# Reading a Binder for a Glutaredoxin Domain, One Variant at a Time

The target is a glutaredoxin domain-containing protein from Salpingoecidae.

Target sequence: MGQYLSAGSSDNTTNNMSANAIVQSAITNNDLMVFSKSYCPFCTQAKRELSQAGLEYNVIELDQGAVSYDGQEAEGSDVQGIIKSQYKHRTVPAVFVKGKLLGGCDDTVAAIRNGKLKEMLA

Starting binder sequence: SWYARHRFSERELRREYRLLQARLRLQWERLRRSGRASRGELRRFFEYMDRKMDEFQDFMREQLRRLRQ

Modelled complex:
Amino acid sequence: MGQYLSAGSSDNTTNNMSANAIVQSAITNNDLMVFSKSYCPFCTQAKRELSQAGLEYNVIELDQGAVSYDGQEAEGSDVQGIIKSQYKHRTVPAVFVKGKLLGGCDDTVAAIRNGKLKEMLA
Amino acid sequence: SWYARHRFSERELRREYRLLQARLRLQWERLRRSGRASRGELRRFFEYMDRKMDEFQDFMREQLRRLRQ
Repeated sequence: MGQYLSAGSSDNTTNNMSANAIVQSAITNNDLMVFSKSYCPFCTQAKRELSQAGLEYNVIELDQGAVSYDGQEAEGSDVQGIIKSQYKHRTVPAVFVKGKLLGGCDDTVAAIRNGKLKEMLA
Repeated sequence: SWYARHRFSERELRREYRLLQARLRLQWERLRRSGRASRGELRRFFEYMDRKMDEFQDFMREQLRRLRQ
């Protein structure tokens, strides 16, 4: 017998726990965290705008299969599922500033241009 | 079954995923470069593309699970 029966569909429960740990660790460990898909032009725009503003950020790409972060592993789709369910943000990019959801590409660009993003980082 | 086993190898599935992505991204670029689509229309097309990529990734994950049995 394993530690406990994987009675609640262990793959889904384990993936959900690991995915949640990844999201929480990533947004906690990085003042500016971007969840992205490599083929997304709005993700490309957000990253370019952040770089041009001289801001440091970290990226997790959700479309490359399994994501490994801080000793946890989960499918990128499960990681995005956590963001959708807990932060009600269904698209990419998903940009977090000091652990709080800022929004998508348009939200990020606006926050750069009006100075709010640098204020949130201070 | 033999059809399930021989229809899709892991290499074929990953290749088809990349080909789908490339085709959809090219359609996106053509729409953008046409100058006839609003930003909202470009966003809606990307959302369609993203759904198709997610659906294929789910399909691919299921097929790979079957290959490991």

Every structure described here was modelled, and every verdict on binding is a prediction resting on that modelled interface, not a laboratory measurement.

## Variant 1: Leu42→Thr and Phe46→Trp

Both edits fell in the binder's helix 3. Leu42 only grazed the target's Phe42, while Phe46 packed against the target's Tyr39, Cys40, Pro41, Phe42 and Val92. The binding call was a prediction: greatly weakened relative to the baseline, which stayed as it was. Trp46 kept all of Phe46's contacts and added Lys37, and Thr42 packed on Pro41 and Phe42. But the binder shifted on the target, and Trp28 lost its contact with the target's Phe42. Perhaps the bulkier Trp46 could not be housed without that movement.

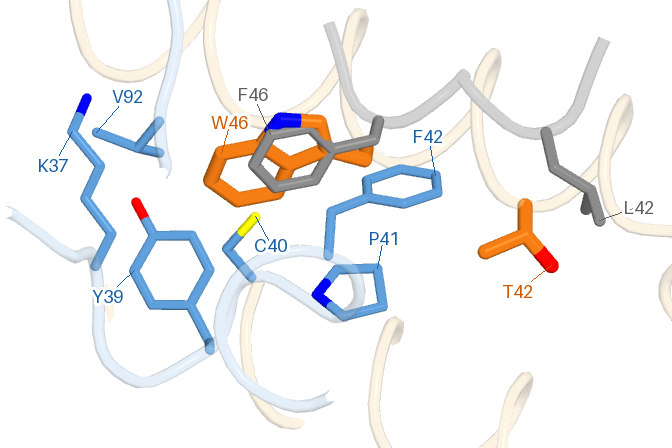
Close-up of Phe46→Trp and Leu42→Thr, with the old side chains in gray, the new ones in orange and the target's Lys37, Tyr39, Cys40, Pro41, Phe42 and Val92 in blue. In every panel, a dashed line is a polar contact in that particular model; the description keeps to bonds found in a majority of the models.

## Variant 2: Arg25→His, Arg43→Asp and Phe46→Ile

In helix 2, Arg25 hydrogen-bonded to the backbone of the target's Tyr39. In helix 3, Arg43 packed on the target's Phe42 and formed a salt bridge with its Asp106, and Phe46 filled its place among Tyr39, Cys40, Pro41, Phe42 and Val92. Our model suggested that the three edits together severely hindered recognition of the target, so none was kept. His25 held no steady contact, Asp43 only brushed Phe42, and Ile46 kept just Pro41 and Phe42. One likely problem was Asp43, which put a negative charge where Arg43 had paired with the negative Asp106.

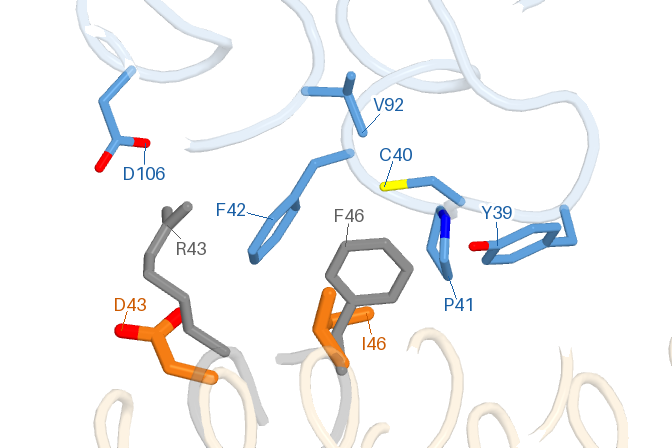
Close-up of Phe46→Ile and Arg43→Asp, with the target's Tyr39, Cys40, Pro41, Phe42, Val92 and Asp106.

## Variant 3: Gln21→Ile and Arg25→Tyr

These edits sat in helix 2, both near the target's Tyr39: Gln21 packed on it, and Arg25 hydrogen-bonded to its backbone. The variant, modelled in complex with the target, was seemingly a much weaker binder, and the baseline held. Ile21 still packed on Tyr39, but Tyr25 made only slight contact with Tyr39 and Pro41, and the binder's Met49 came away from Tyr39. Those are modest changes for so large a predicted drop, and they do not fully explain it.

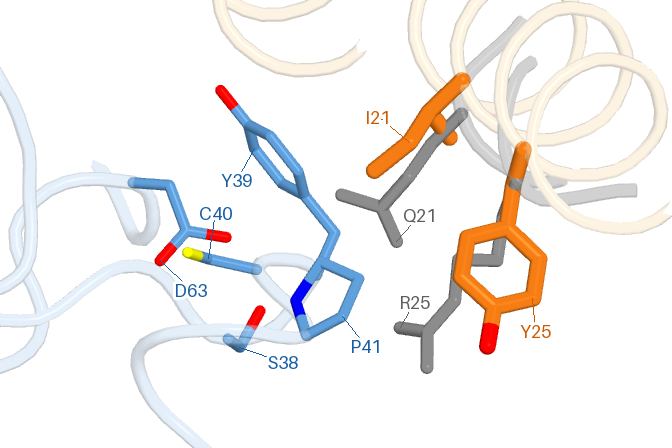
Close-up of Arg25→Tyr and Gln21→Ile, with the target's Ser38, Tyr39, Cys40, Pro41 and Asp63.

## Variant 4: Arg39→Val and Phe46→His

Both residues belonged to helix 3. Arg39 packed on the target's Phe42, hydrogen-bonded to Gln45 and formed a salt bridge with Asp106; Phe46 packed on the cluster from Tyr39 to Phe42 and on Val92. The predicted outcome was a large loss of binding to the target, and neither edit went forward. The model could not settle on a trustworthy arrangement, so there were no new contacts to read. Val39 has no charge to offer Asp106, and His46 is more polar than the ring it replaced; either could have hurt.

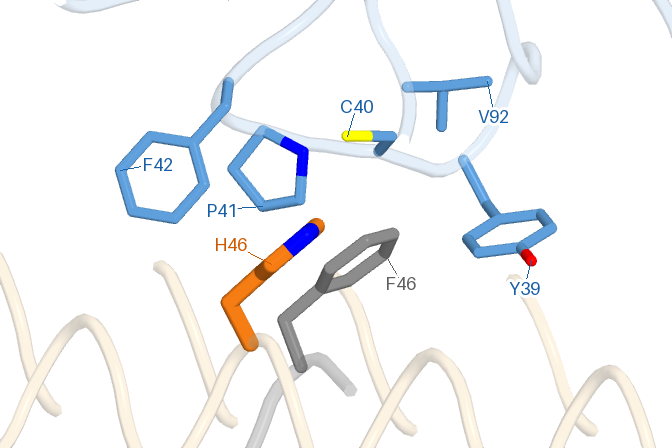
Close-up of Phe46→His, with the target's Tyr39, Cys40, Pro41, Phe42 and Val92.

## Variant 5: Arg25→Tyr, Leu42→Met and Gln57→Ile

Arg25, in helix 2, hydrogen-bonded to the backbone of the target's Tyr39. The other two sat in helix 3, where Leu42 lightly touched the target's Phe42 and Gln57 did the same with Asp63 and Gly65. This binder was predicted to be far looser than the baseline, which was retained. Again the modelled pose was too uncertain to interpret. With no dependable contacts and three edits at once, the cause stayed open.

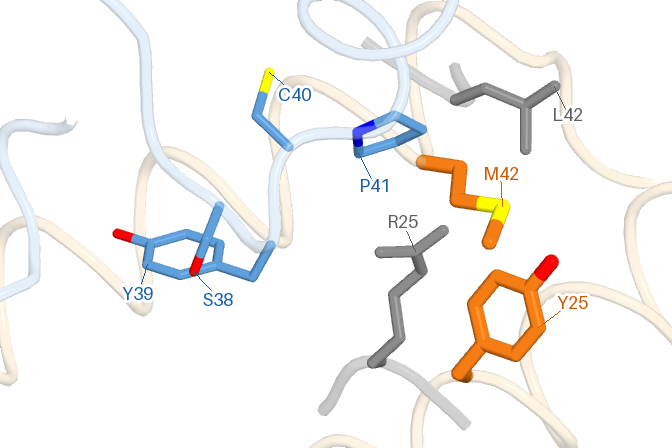
Close-up of Arg25→Tyr and Leu42→Met, with the variant laid onto the earlier design's pose beside the target's Ser38, Tyr39, Cys40 and Pro41.

## Variant 6: Trp28→Phe, Gln57→Arg and Asp58→Asn

Trp28, in helix 2, packed on the target's Pro41 and Phe42. In helix 3, Gln57 barely met Asp63 and Gly65, and Asp58 had no steady contact. The binding call, again a prediction, was improved relative to the baseline, so all three edits were carried forward. Phe28 still packed on Pro41, and Asn58 touched nothing. Arg57 hydrogen-bonded to the target's Tyr39 and packed on Asp63, although it also sat near the like-charged Lys37. Arg25 lost its hydrogen bond to Tyr39's backbone. Arg57's added contacts are the likeliest source of the gain, but the edits were not separated.

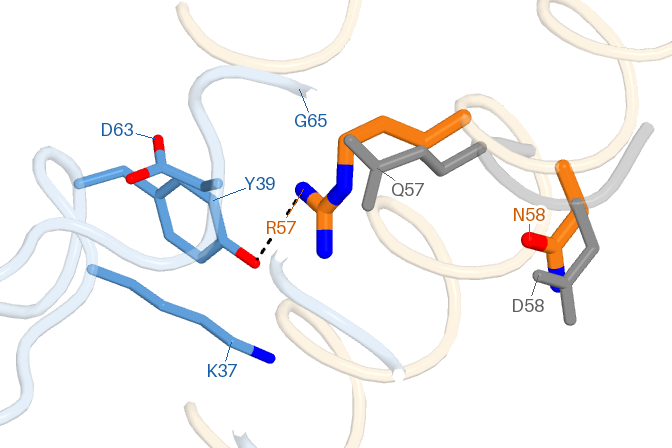
Close-up of Gln57→Arg and Asp58→Asn, with the target's Lys37, Tyr39, Asp63 and Gly65.

## Variant 7: Arg39→Lys and Phe46→Ile

On the new baseline, Arg39 still packed on the target's Phe42, hydrogen-bonded to Gln45 and paired with Asp106. Phe46 still packed on Tyr39, Cys40, Pro41, Phe42 and Val92. Our model suggested that changing both strongly hindered recognition of the target, and the baseline was unchanged. No reliable pose emerged. Lys39 would have kept the positive charge, so the loss of Phe46's aromatic ring may have mattered more, though this pair cannot prove it.

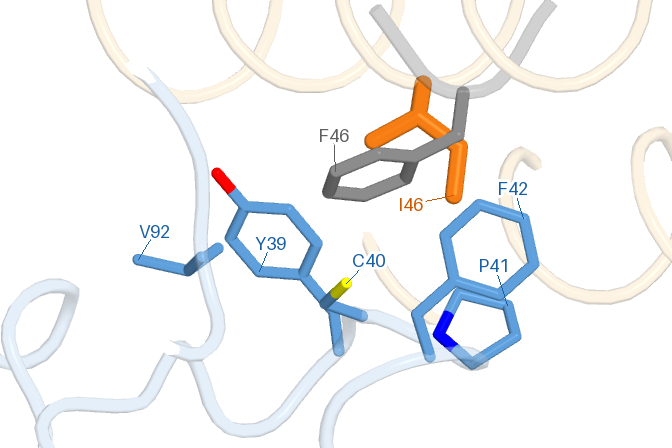
Close-up of Phe46→Ile, with the target's Tyr39, Cys40, Pro41, Phe42 and Val92.

## Variant 8: Arg43→His and Met53→Leu

Both edits lay in helix 3. Arg43 packed on the target's Phe42 and formed a salt bridge with Asp106, while Met53 packed on Tyr39. The variant, modelled in complex with the target, was seemingly a stronger binder, and both edits joined the baseline. His43 stayed packed on Phe42 and exchanged the salt bridge for a hydrogen bond to Asp106. Leu53 kept its place against Tyr39. The contacts were largely preserved, which is compatible with a gain but does not explain one.

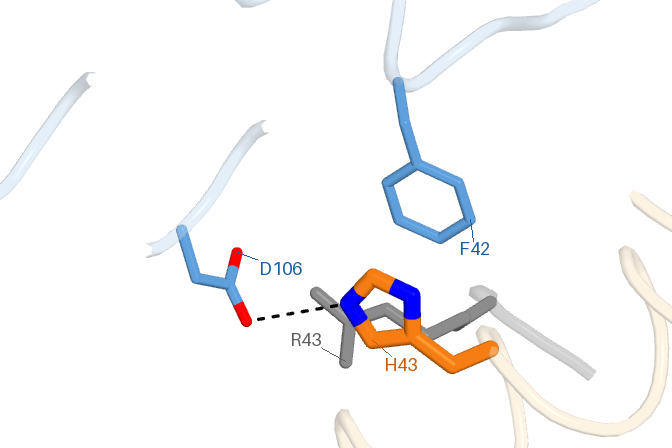
Close-up of Arg43→His, with the target's Phe42 and Asp106.

## Variant 9: Glu16→Lys, Glu55→Val and Arg57→Lys

Glu16 in helix 2 and Glu55 in helix 3 had no steady target contact. Arg57, also in helix 3, hydrogen-bonded to the target's Tyr39, packed on Asp63 and sat close to Lys37. The predicted outcome was a loss of binding to the target, plain but not drastic, and the edits were dropped. Lys57 hydrogen-bonded to the backbone of Asp63 but gave up Tyr39; Lys16 and Val55 touched nothing steadily. Arg61 also stopped packing on the target's Glu75. Lysine keeps arginine's charge but has fewer groups for hydrogen bonding, which may account for part of the loss.

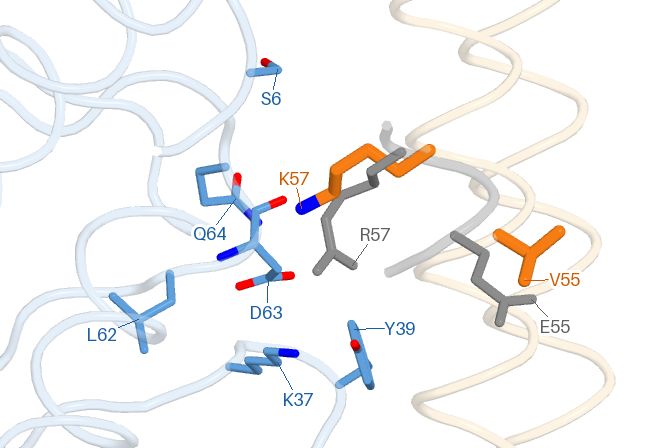
Close-up of Arg57→Lys and Glu55→Val, with the target's Ser6, Lys37, Tyr39, Leu62, Asp63 and Gln64.

## Variant 10: Leu20→Met, Gln21→Val and Arg25→Leu

All three edits were in helix 2. Leu20 made no steady contact, Gln21 packed on the target's Tyr39, and Arg25 now only skimmed that same tyrosine. This binder was predicted to be on par with the baseline, so the baseline stayed. Val21 met Tyr39 only weakly, while Leu25 packed on both Tyr39 and Pro41. The hydrophobic contact gained at 25 may have offset what was lost at 21.

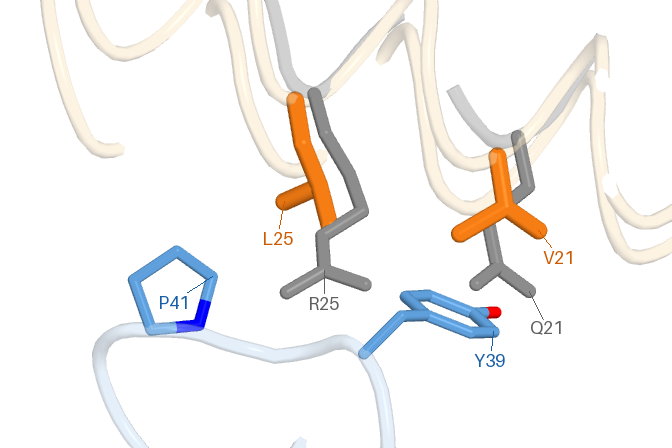
Close-up of Arg25→Leu and Gln21→Val, with the target's Tyr39 and Pro41.

## Variant 11: Arg25→Ala and Leu42→Phe

Arg25, in helix 2, made slight contact with the target's Tyr39, and Leu42, in helix 3, made slight contact with the target's Phe42. The binding call was a prediction of much weaker binding than the baseline, and neither edit was kept. Ala25 reached nothing, and the binder's new Phe42 touched the target's Phe42 as lightly as Leu42 had. The neighbouring His43 lost its hydrogen bond to Asp106. The larger ring at 42 may have disturbed it.

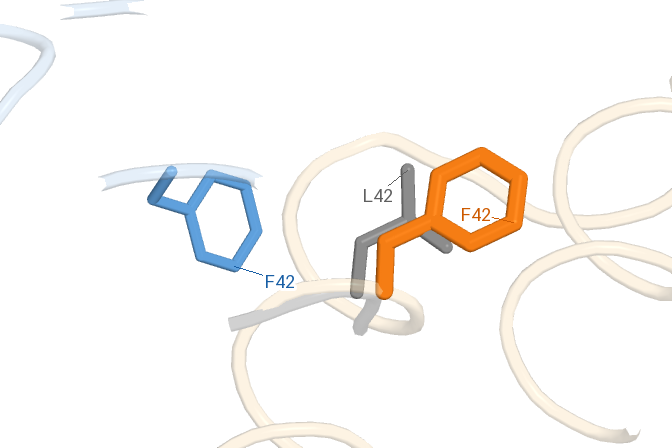
Close-up of Leu42→Phe, with the target's Phe42.

## Variant 12: Arg25→Gln, Phe46→Asp and Met49→Leu

Arg25 lightly touched the target's Tyr39 from helix 2. In helix 3, Phe46 packed on Tyr39, Cys40, Pro41, Phe42 and Val92, and Met49 packed on Tyr39. Our model suggested that the trio badly hindered recognition of the target, and the baseline remained. The pose was not dependable enough to yield contacts. A negatively charged Asp46 is probably a poor match for a largely hydrophobic surface.

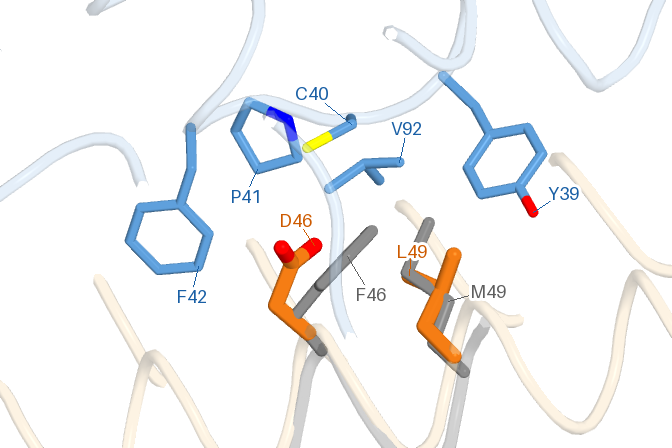
Close-up of Phe46→Asp and Met49→Leu, with the variant laid onto the earlier design's pose beside the target's Tyr39, Cys40, Pro41, Phe42 and Val92.

## Variant 13: Gln21→Ile, Arg25→Leu and Arg39→His

In helix 2, Gln21 packed on the target's Tyr39 and Arg25 grazed it. In helix 3, Arg39 packed on Phe42, hydrogen-bonded to Gln45 and formed a salt bridge with Asp106. The variant, modelled in complex with the target, was seemingly no different as a binder, and nothing was carried forward. Ile21 stayed on Tyr39, and Leu25 packed on Pro41. His39 let go of Phe42 and Gln45 but packed on Asp106 and hydrogen-bonded to it. Arg61 lost its contacts with Glu75. Keeping a polar partner for Asp106 may have limited the damage.

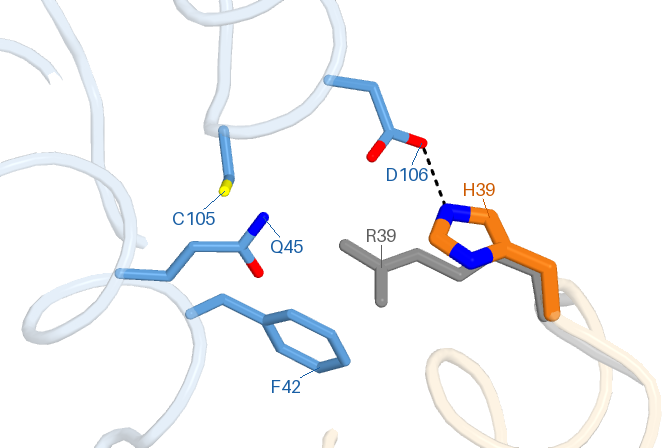
Close-up of Arg39→His, with the target's Phe42, Gln45, Cys105 and Asp106.

## Variant 14: Arg39→His and Leu64→Ile

Arg39 made the same three contacts as before, with the target's Phe42, Gln45 and Asp106. Leu64, further along helix 3, had no steady contact. The predicted outcome was no real change in binding to the target, and the baseline was kept. His39 again packed on Asp106 and hydrogen-bonded to it, without Phe42 or Gln45; Ile64 touched nothing. Histidine's polar side chain seems able to stand in for arginine here, though two edits were made.

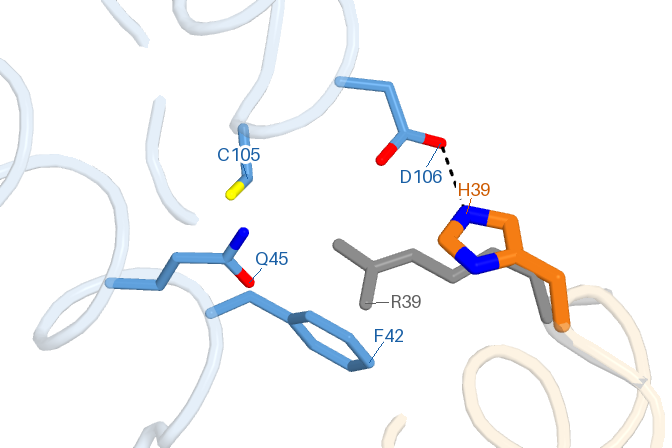
Close-up of Arg39→His in the variant that also carried Leu64→Ile, with the target's Phe42, Gln45, Cys105 and Asp106.

## Variant 15: Phe8→Tyr and Leu42→His

Phe8 sat in a loop of the binder, with no steady target contact. Leu42, in helix 3, lightly touched the target's Phe42. This binder was predicted to be far looser than the baseline, and the edits were set aside. Tyr8 still touched nothing, and His42 brushed Phe42 much as Leu42 had. Arg39 lost its hydrogen bond to Gln45, but variant 14 lost that too without a predicted penalty. The contacts do not explain this result.

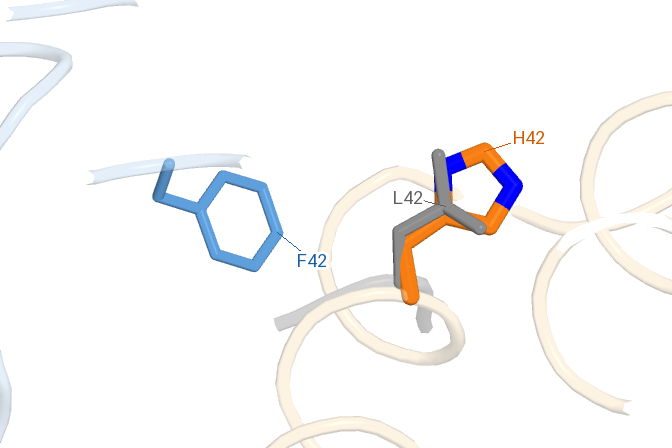
Close-up of Leu42→His, with the target's Phe42.

## Variant 16: Phe46→Leu and Phe56→Val

Both positions were in helix 3. Phe46 packed on the target's Tyr39, Cys40, Pro41, Phe42 and Val92, whereas Phe56 had no steady contact. The binding call was once more a prediction: greatly weakened relative to the baseline, which stood. No trustworthy pose was available for comparison. Leu46 is hydrophobic but lacks an aromatic ring, so greasiness alone may not be enough at this position.

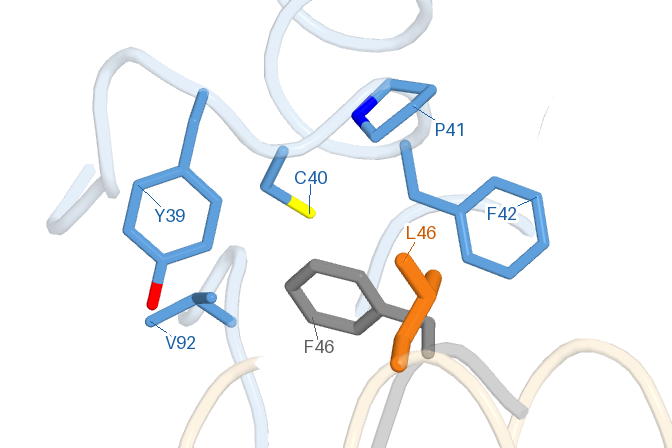
Close-up of Phe46→Leu, with the target's Tyr39, Cys40, Pro41, Phe42 and Val92.

## Variant 17: Arg39→Tyr and Arg57→Phe

Arg39 packed on the target's Phe42, hydrogen-bonded to Gln45 and paired with Asp106. Arg57, lower in helix 3, hydrogen-bonded to Tyr39 and packed on Asp63, close to Lys37. Our model suggested that the two edits severely hindered recognition of the target, and the baseline was left alone. The pose was again too uncertain to read. Both edits removed a positive charge close to an acidic target residue, which is a plausible reason for the drop.

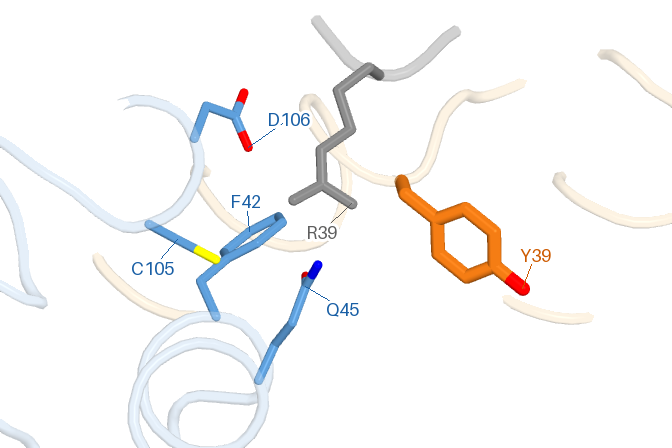
Close-up of Arg39→Tyr, with the variant laid onto the earlier design's pose beside the target's Phe42, Gln45, Cys105 and Asp106.

## Variant 18: Phe8→Glu, Gln21→Phe and Arg61→Phe

Phe8, in the loop, had no steady contact. Gln21, in helix 2, packed on the target's Tyr39, and Arg61, in helix 3, packed on Glu75 and formed a salt bridge with it. The variant, modelled in complex with the target, was seemingly a much weaker binder, and no edit was kept. Phe21 still packed on Tyr39, but Phe61 hardly met Glu75, and Glu8 touched nothing. The binder shifted, losing Phe28's contact with Phe42, His43's hydrogen bond to Asp106 and Arg57's to Tyr39. Phe61 cannot pair with Glu75's charge, but variant 13 lost that pairing without a predicted penalty, so this is at most part of the story.

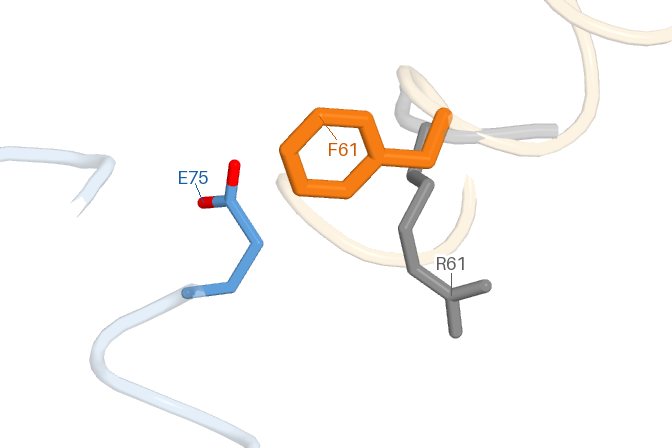
Close-up of Arg61→Phe, with the old binder laid onto the new pose beside the target's Glu75.

## The best predicted design

The best design was the baseline set at variant 8. It differed from the start by Trp28→Phe, Arg43→His, Met53→Leu, Gln57→Arg and Asp58→Asn, and was predicted to bind better.

Final binder sequence: SWYARHRFSERELRREYRLLQARLRLQFERLRRSGRASRGELHRFFEYMDRKLDEFRNFMREQLRRLRQ

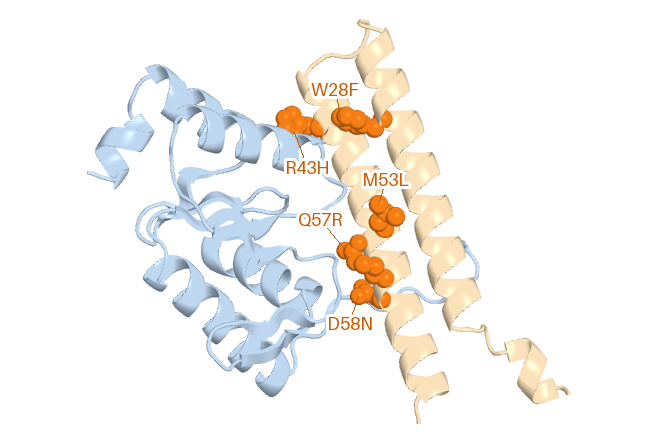
The whole final complex, with the target in pale blue, the binder in pale orange and the side chains that differ from the start as orange spheres.

## What this target wants from a binder

The predictions favor a phenylalanine at binder position 46, set against the target's Tyr39, Cys40, Pro41, Phe42 and Val92. Trp, Ile, His, Asp and Leu all came out much weaker there, though always alongside other edits. Phe28 supports it by packing on Pro41 and Phe42.

Near the target's Asp106, they favor polar or positively charged side chains: Arg or His at 39, and His at 43. An acid at 43 is best avoided, as are Val and Tyr at 39, with the caution that each was tried only in combination.

Around Tyr39, Leu53 and Met49 supply hydrophobic contact, and Arg57 adds a hydrogen bond; Lys, Ile and Phe at 57 all appeared in weaker variants. Asp50 and Asp54 answer the positive charge of Lys37, and Glu47 that of Arg90. Those three acids were never edited, so their importance is inferred from contacts alone. Arg61 suits Glu75, but its value is less certain.

Position 25 tolerated Leu, and 21 tolerated Val or Ile. Position 42 looks deceptively free: Leu42 made little contact, yet every variant that replaced it was predicted to be much weaker. The cautious course is to leave it alone, keep an aromatic ring at 46, and match charges around the edge.